# Designing a helical minibinder against ribosomal protein uL22

This site on large ribosomal subunit protein uL22, from the Terrabacteria group, poses a problem of mixed chemistry: a binder must cover exposed nonpolar side chains while accommodating the charged and polar groups beside them. Every structure and binding outcome here is computed, not measured.

Target sequence: MEVKAIIKGVRISPIKLRLTADMIRGKSVSEAKNIVNNYNSKPARIIKKALDSVVANAVNNNKLDENKLYVKEVRIDMGQVLKRRVPGSRGSIDKNDHRTSHVVIVVDEK

Starting binder, 66 residues: SEDDEELEDLIEWLKELEKILKKIKKKIEKNKDDDDDSKIAKIIYKTLLKTYKKAKKIIKEYLKNQ

Backbone model:
Amino acid sequence: MEVKAIIKGVRISPIKLRLTADMIRGKSVSEAKNIVNNYNSKPARIIKKALDSVVANAVNNNKLDENKLYVKEVRIDMGQVLKRRVPGSRGSIDKNDHRTSHVVIVVDEK
Amino acid sequence: SEDDEELEDLIEWLKELEKILKKIKKKIEKNKDDDDDSKIAKIIYKTLLKTYKKAKKIIKEYLKNQ
Repeated sequence: MEVKAIIKGVRISPIKLRLTADMIRGKSVSEAKNIVNNYNSKPARIIKKALDSVVANAVNNNKLDENKLYVKEVRIDMGQVLKRRVPGSRGSIDKNDHRTSHVVIVVDEK
Repeated sequence: SEDDEELEDLIEWLKELEKILKKIKKKIEKNKDDDDDSKIAKIIYKTLLKTYKKAKKIIKEYLKNQ
């Protein structure tokens, strides 16, 4: 049984997020927790938030055994991009304000 | 530019990773016993080292394209 969580509206470098996601993809929940708990960086805190959310959902809402869970997928999806310029802008526009990313994490039973 | 800001951000992150790697390596070296905590630390070190190398490669590609 797969359980999924999504963290929307993340404004951290997709490169950092994808590399952090790679660290836990395919690992048991126990191993994944060890990694993100011992890698104290902003991308790790975001991936930890996603992991904690999906594990809580799997255990509390779906009554799965945490010891049997593994990280089946973690991906960084590009969110909506607004390409229109706001009238009356003063010099450079903060283009990063128009970009969001989503952290999608899926756990499954071994 | 935004590319320069992104590159500086990645370089700072690479330095952060390096500091974390050094701390974990020191913990492994101080723990002479091959217990479960030492095995976990070695796995984390190996995983972070792999990520550090990937980040370094991406930074080199940014520098090559500028």

In the starting model, the binder lays two helices across the target's I15, L19, M23, I35 and Y39 and forms salt bridges to its K16 and D22. Each trial mutates the running best, and all mutated positions belong to the binder.

## Trial 1: Positions 2 and 51

Changing E to I at position 2 and T to I at position 51 likely disfavors complex formation. Loop residue 2 moves from target K95 to I15. On the second helix, I51 meets target L19 and M23 just as threonine did, so its extra hydrocarbon finds no new partner. On the first, binder W13 and E16 lose hydrogen bonds to target Y39 and S41, respectively. The starting design stays.

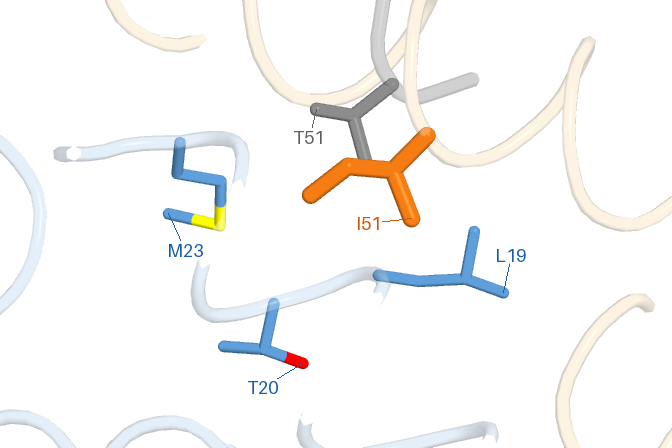
T to I at position 51 beside target L19, T20 and M23, with the old side chain gray, the new one orange and target residues blue. Here and below, any dashes link polar atoms that lie close in one sampled model; a bond that most other predictions lack is treated as absent in the text.

## Trial 2: Positions 9 and 47

With D to Y at position 9 and T to Y at position 47, predicted affinity falls sharply. Binder D9 had paired with target K16, and T47 had rested against target M23. The variant cannot be placed reliably, so the lost charge and the bulk of the rings are only possible explanations.

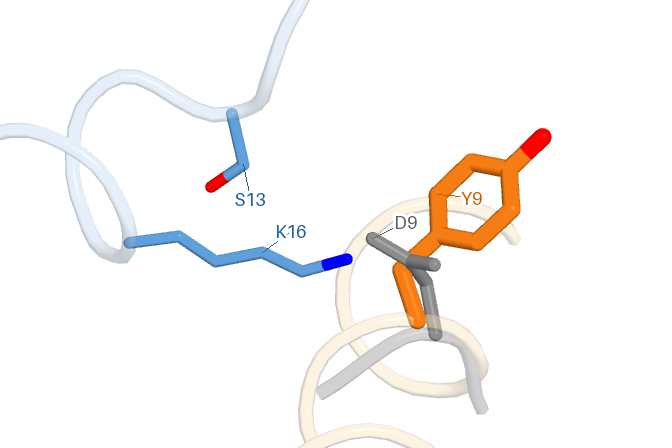
D to Y at position 9, overlaid on the earlier pose near target S13 and K16.

## Trial 3: Positions 47 and 48

Were the binder to take on T to M at position 47 and L to F at position 48, the expected result would be a large loss of binding. M47 leaves target M23 for K27 and I35, while F48 keeps target M23 and Y39 and adds N38. Reaching more residues does not ensure a better fit, and these enlarged neighbors may crowd the second helix.

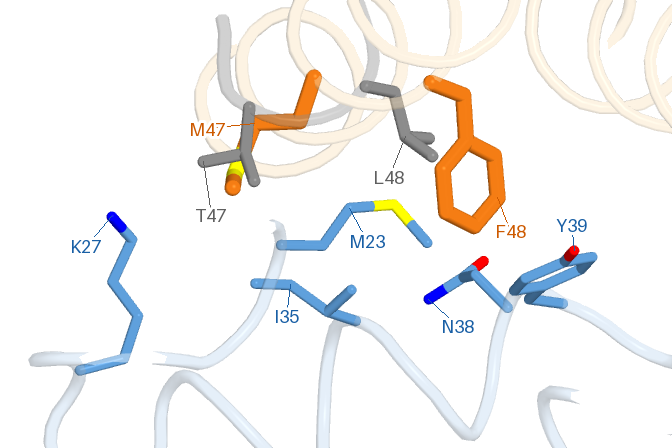
L to F at position 48 and T to M at position 47, with target M23, K27, I35, N38 and Y39.

## Trial 4: Positions 10 and 54

Against the running best, L to E at position 10 with K to E at position 54 likely loses heavily on binding. Binder L10 had covered target I15, while K54 lay along target L19 and paired with D22. No dependable pose emerges. Plausibly, one carboxylate is a poor cover for isoleucine and the other repels the aspartate.

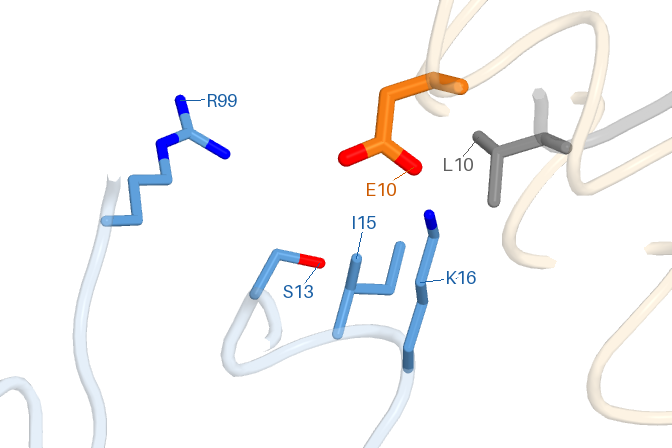
L to E at position 10, with target S13, I15, K16 and R99.

## Trial 5: Positions 2 and 10

Changing E to Y at position 2 and L to F at position 10 likely leaves complex formation about as favorable as before. Y2 trades target K95 for I15, and F10 retains I15 while reaching K16 and L19. Position 10 seems to tolerate this larger hydrophobe, but the starting design remains the running best.

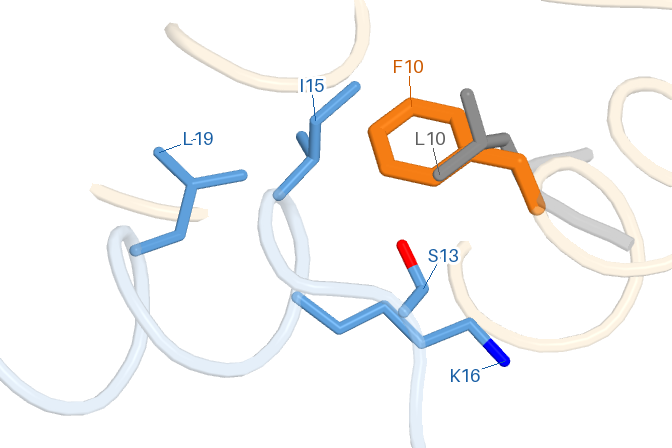
L to F at position 10, with target S13, I15, K16 and L19.

## Trial 6: Positions 2 and 44

As a result of E to I at position 2 and I to V at position 44, predicted affinity is gained. I2 leaves target K95 and only grazes I15. Where I44 met target N34, I35 and N38, V44 keeps just N38, and binder W13 loses its hydrogen bond to target Y39. A shorter side chain may seat the helix more comfortably, though the contacts do not explain the gain. Both mutations carry forward.

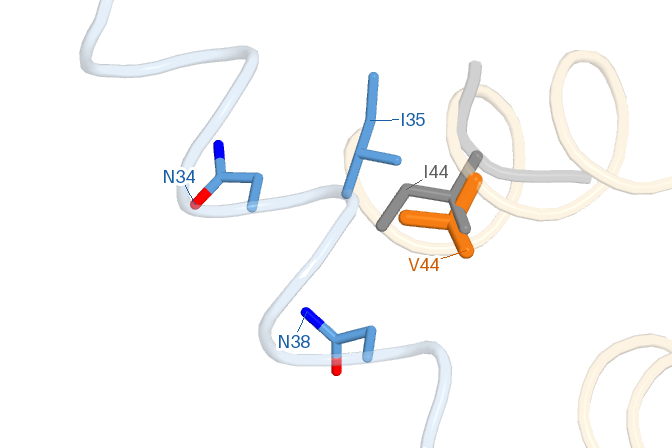
I to V at position 44, with target N34, I35 and N38.

## Trial 7: Positions 17 and 24

Were the binder to take on L to F at position 17 and I to V at position 24, predicted binding would be much weaker. On the first helix, F17 keeps leucine's contact with target Y39 and adds M23, while V24 gives up a faint touch on target N38. The ring may be too bulky here, or the smaller valine may loosen the binder's own core.

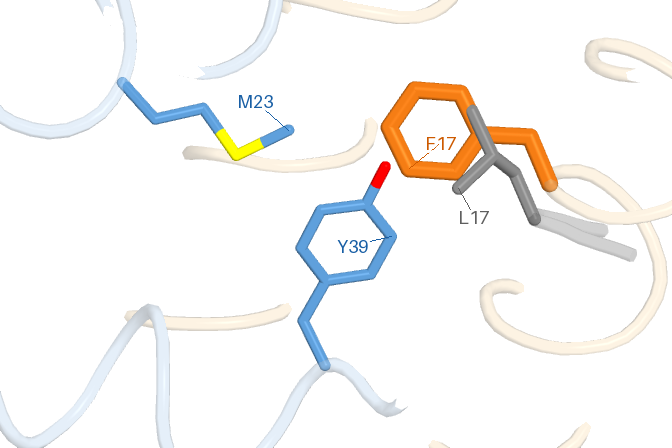
L to F at position 17, with target M23 and Y39.

## Trial 8: Positions 17 and 58

Against the running best, L to F at position 17 with I to M at position 58 likely loses on binding. F17 again spans target M23 and Y39, and M58 settles against target L19, which isoleucine only skimmed. Binder D9 shifts from target K16 to S13, and W13 loses target S41 and P43. Its recurrence casts suspicion on F17, although it is never tested alone.

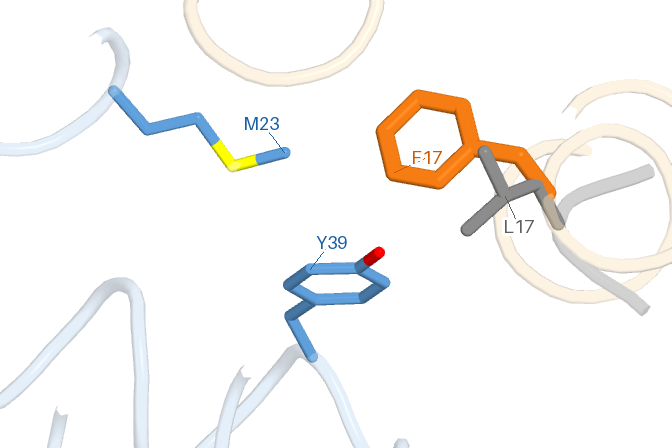
L to F at position 17 in this variant, beside target M23 and Y39.

## Trial 9: Positions 24 and 40

Changing I to V at position 24 and I to L at position 40 likely disfavors complex formation. Residue 24 still brushes target N38, and residue 40 still rests on target N34. The contacts offer no clear cause. Since V24 appears in both this loss and trial 7, the binder's internal packing is one candidate.

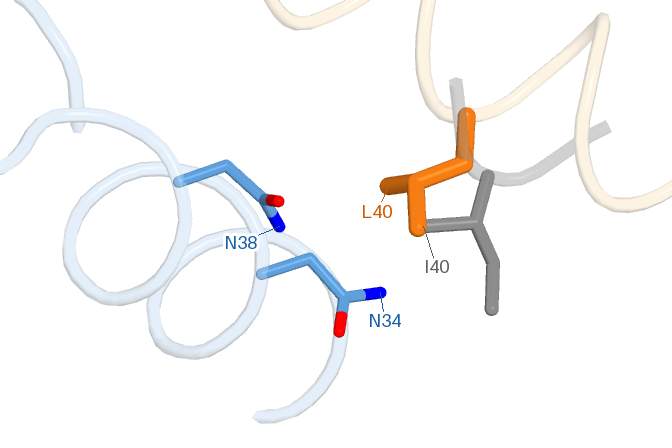
I to L at position 40, with target N34 and N38.

## Trial 10: Positions 9 and 44

As a result of D to W at position 9 and V to E at position 44, much predicted affinity is lost. W9 replaces the salt bridge to target K16 with packing against K16 and P43. E44 makes only glancing contact with target N34, I35 and N38. The binder shifts, and its L10 comes off target I15, suggesting that the ring, the new charge or both disturb the fit.

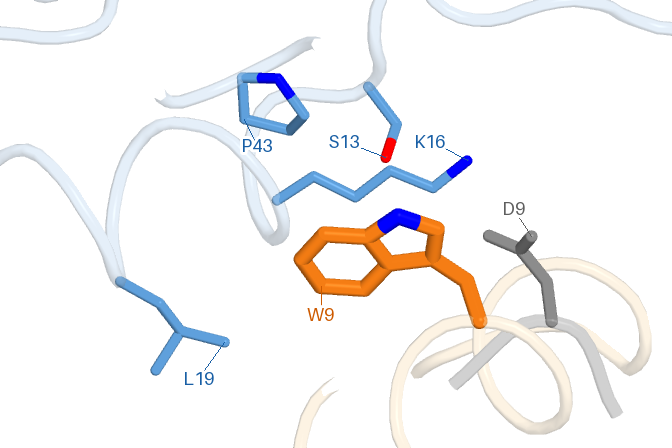
D to W at position 9, with target S13, K16, L19 and P43.

## Trial 11: Positions 10 and 54

Were the binder to take on L to R at position 10 and K to N at position 54, a large loss of binding would be expected. The model finds no trustworthy placement. Arginine brings positive charge where leucine lay against target I15 and K16, and asparagine cannot preserve the salt bridge to target D22. As in trial 4, the two effects cannot be separated.

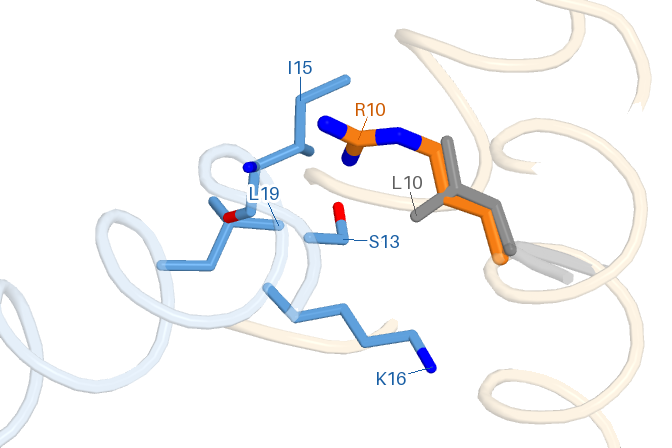
L to R at position 10, overlaid on the earlier pose near target S13, I15, K16 and L19.

## Trial 12: Positions 2 and 13

Against the running best, I to Y at position 2 with W to Q at position 13 likely loses by a wide margin. Y2 makes fuller contact with target I15. Q13 stays against target K16 and L19, but exchanges tryptophan's contacts with S41 and P43 for hydrogen bonds to Y39 and the K16 backbone. These probably cannot replace a broad aromatic face, especially as Y2 seemed tolerated in trial 5.

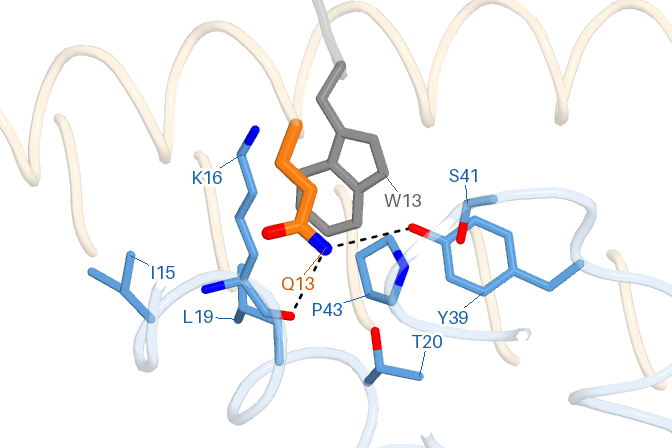
W to Q at position 13, with target I15, K16, L19, T20, Y39, S41 and P43.

## Trial 13: Positions 13 and 23

Changing W to F at position 13 and K to R at position 23 likely favors complex formation. F13 still covers target K16 and L19 but releases S41 and P43. Binder D9 turns from target K16 to S13, and binder E5 pairs with target R99. Neither residue at position 23 touches the target consistently, so the compact ring is the likelier cause, though unproven. Both mutations carry forward.

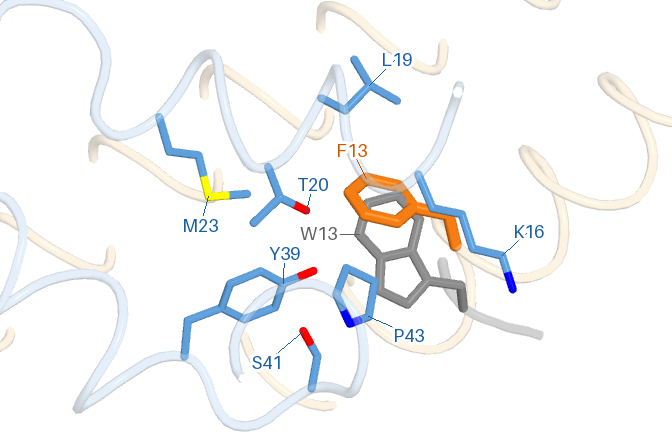
W to F at position 13, with target K16, L19, T20, M23, Y39, S41 and P43.

## Trial 14: Positions 13 and 51

As a result of F to W at position 13 and T to I at position 51, predicted affinity drops steeply. W13 regains target P43, binder D9 swings back from target S13 to K16, and binder E5 loses target R99. This reversal suggests that ring size influences the neighboring polar contacts. I51 again meets only target L19 and M23 and, given trial 1, may share the blame.

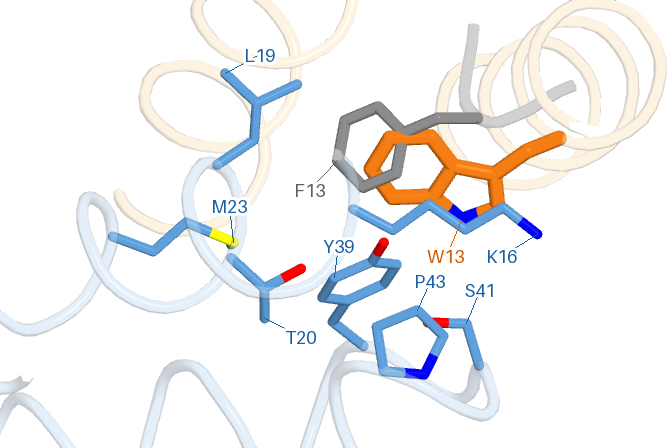
F to W at position 13, with target K16, L19, T20, M23, Y39, S41 and P43.

## Trial 15: Positions 40 and 54

Were the binder to take on I to K at position 40 and K to H at position 54, predicted binding would hardly change. K40 stays against target N34 and adds a backbone hydrogen bond with it. H54 loses the salt bridge and merely skims target L19 and D22. Either that bridge is dispensable or K40 compensates. The running best stands.

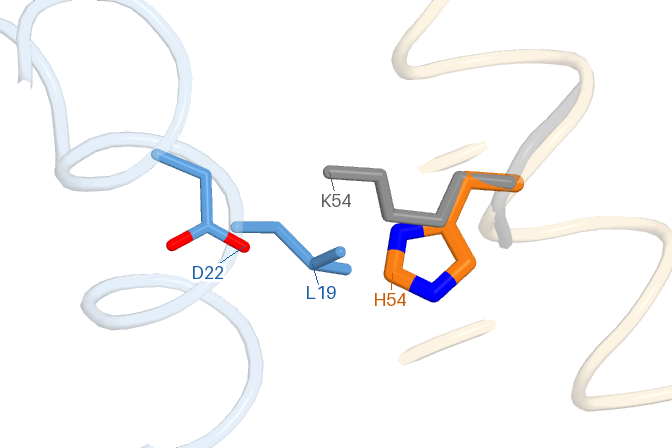
K to H at position 54, with target L19 and D22.

## Trial 16: Positions 10 and 16

Against the running best, L to W at position 10 with E to Y at position 16 likely loses badly on binding. Binder L10 had covered target I15, while E16 only grazed target N40. The variant's placement is too uncertain to interpret. Tryptophan may exceed the room that phenylalanine found in trial 5, but tyrosine could also be responsible.

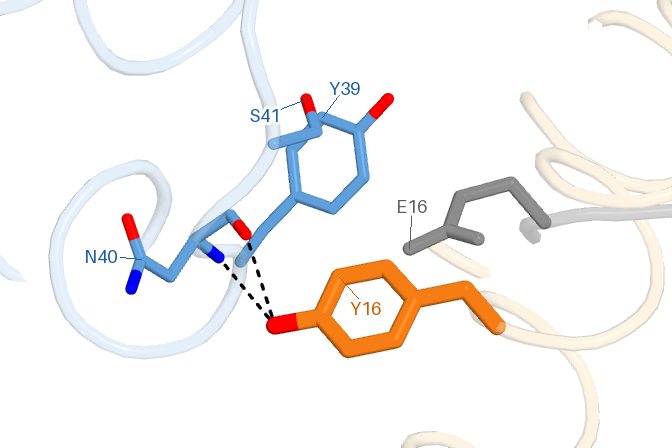
E to Y at position 16, with target Y39, N40 and S41.

## The resulting design

The best design comes from trial 13 and carries I2, F13, R23 and V44. Its interface is confidently modelled, and it is predicted to bind far better than the start.

Final sequence: SIDDEELEDLIEFLKELEKILKRIKKKIEKNKDDDDDSKIAKIVYKTLLKTYKKAKKIIKEYLKNQ

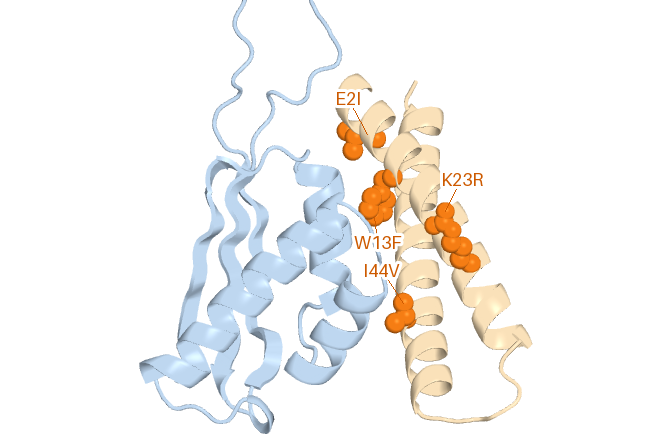
The final complex, with the target pale blue, the binder pale orange and side chains that differ from the start as orange spheres.

## What this target wants

The predictions favor nonpolar side chains of moderate size on the first helix: leucine, or perhaps phenylalanine, at position 10 over target I15; phenylalanine at 13 over target K16 and L19; and L17 and I20 against target Y39. On the second helix, they favor V44 beside target N38, with T47, L48 and T51 around target M23.

Charge appears best placed around this patch. In the final model, binder E5 and D9 pair with target R99, E8 with K95, and E12 with K16. Binder K54 pairs with target D22, though that bridge may be replaceable.

Because mutations came in pairs, the cautions are inferences. The predictions argue against charge at 10 or 44, glutamine at 13, large rings at 9 or 17, tryptophan at 10, valine at 24, and added bulk at 47, 48 or 51. They favor a close fit over side chains that simply reach more of the target.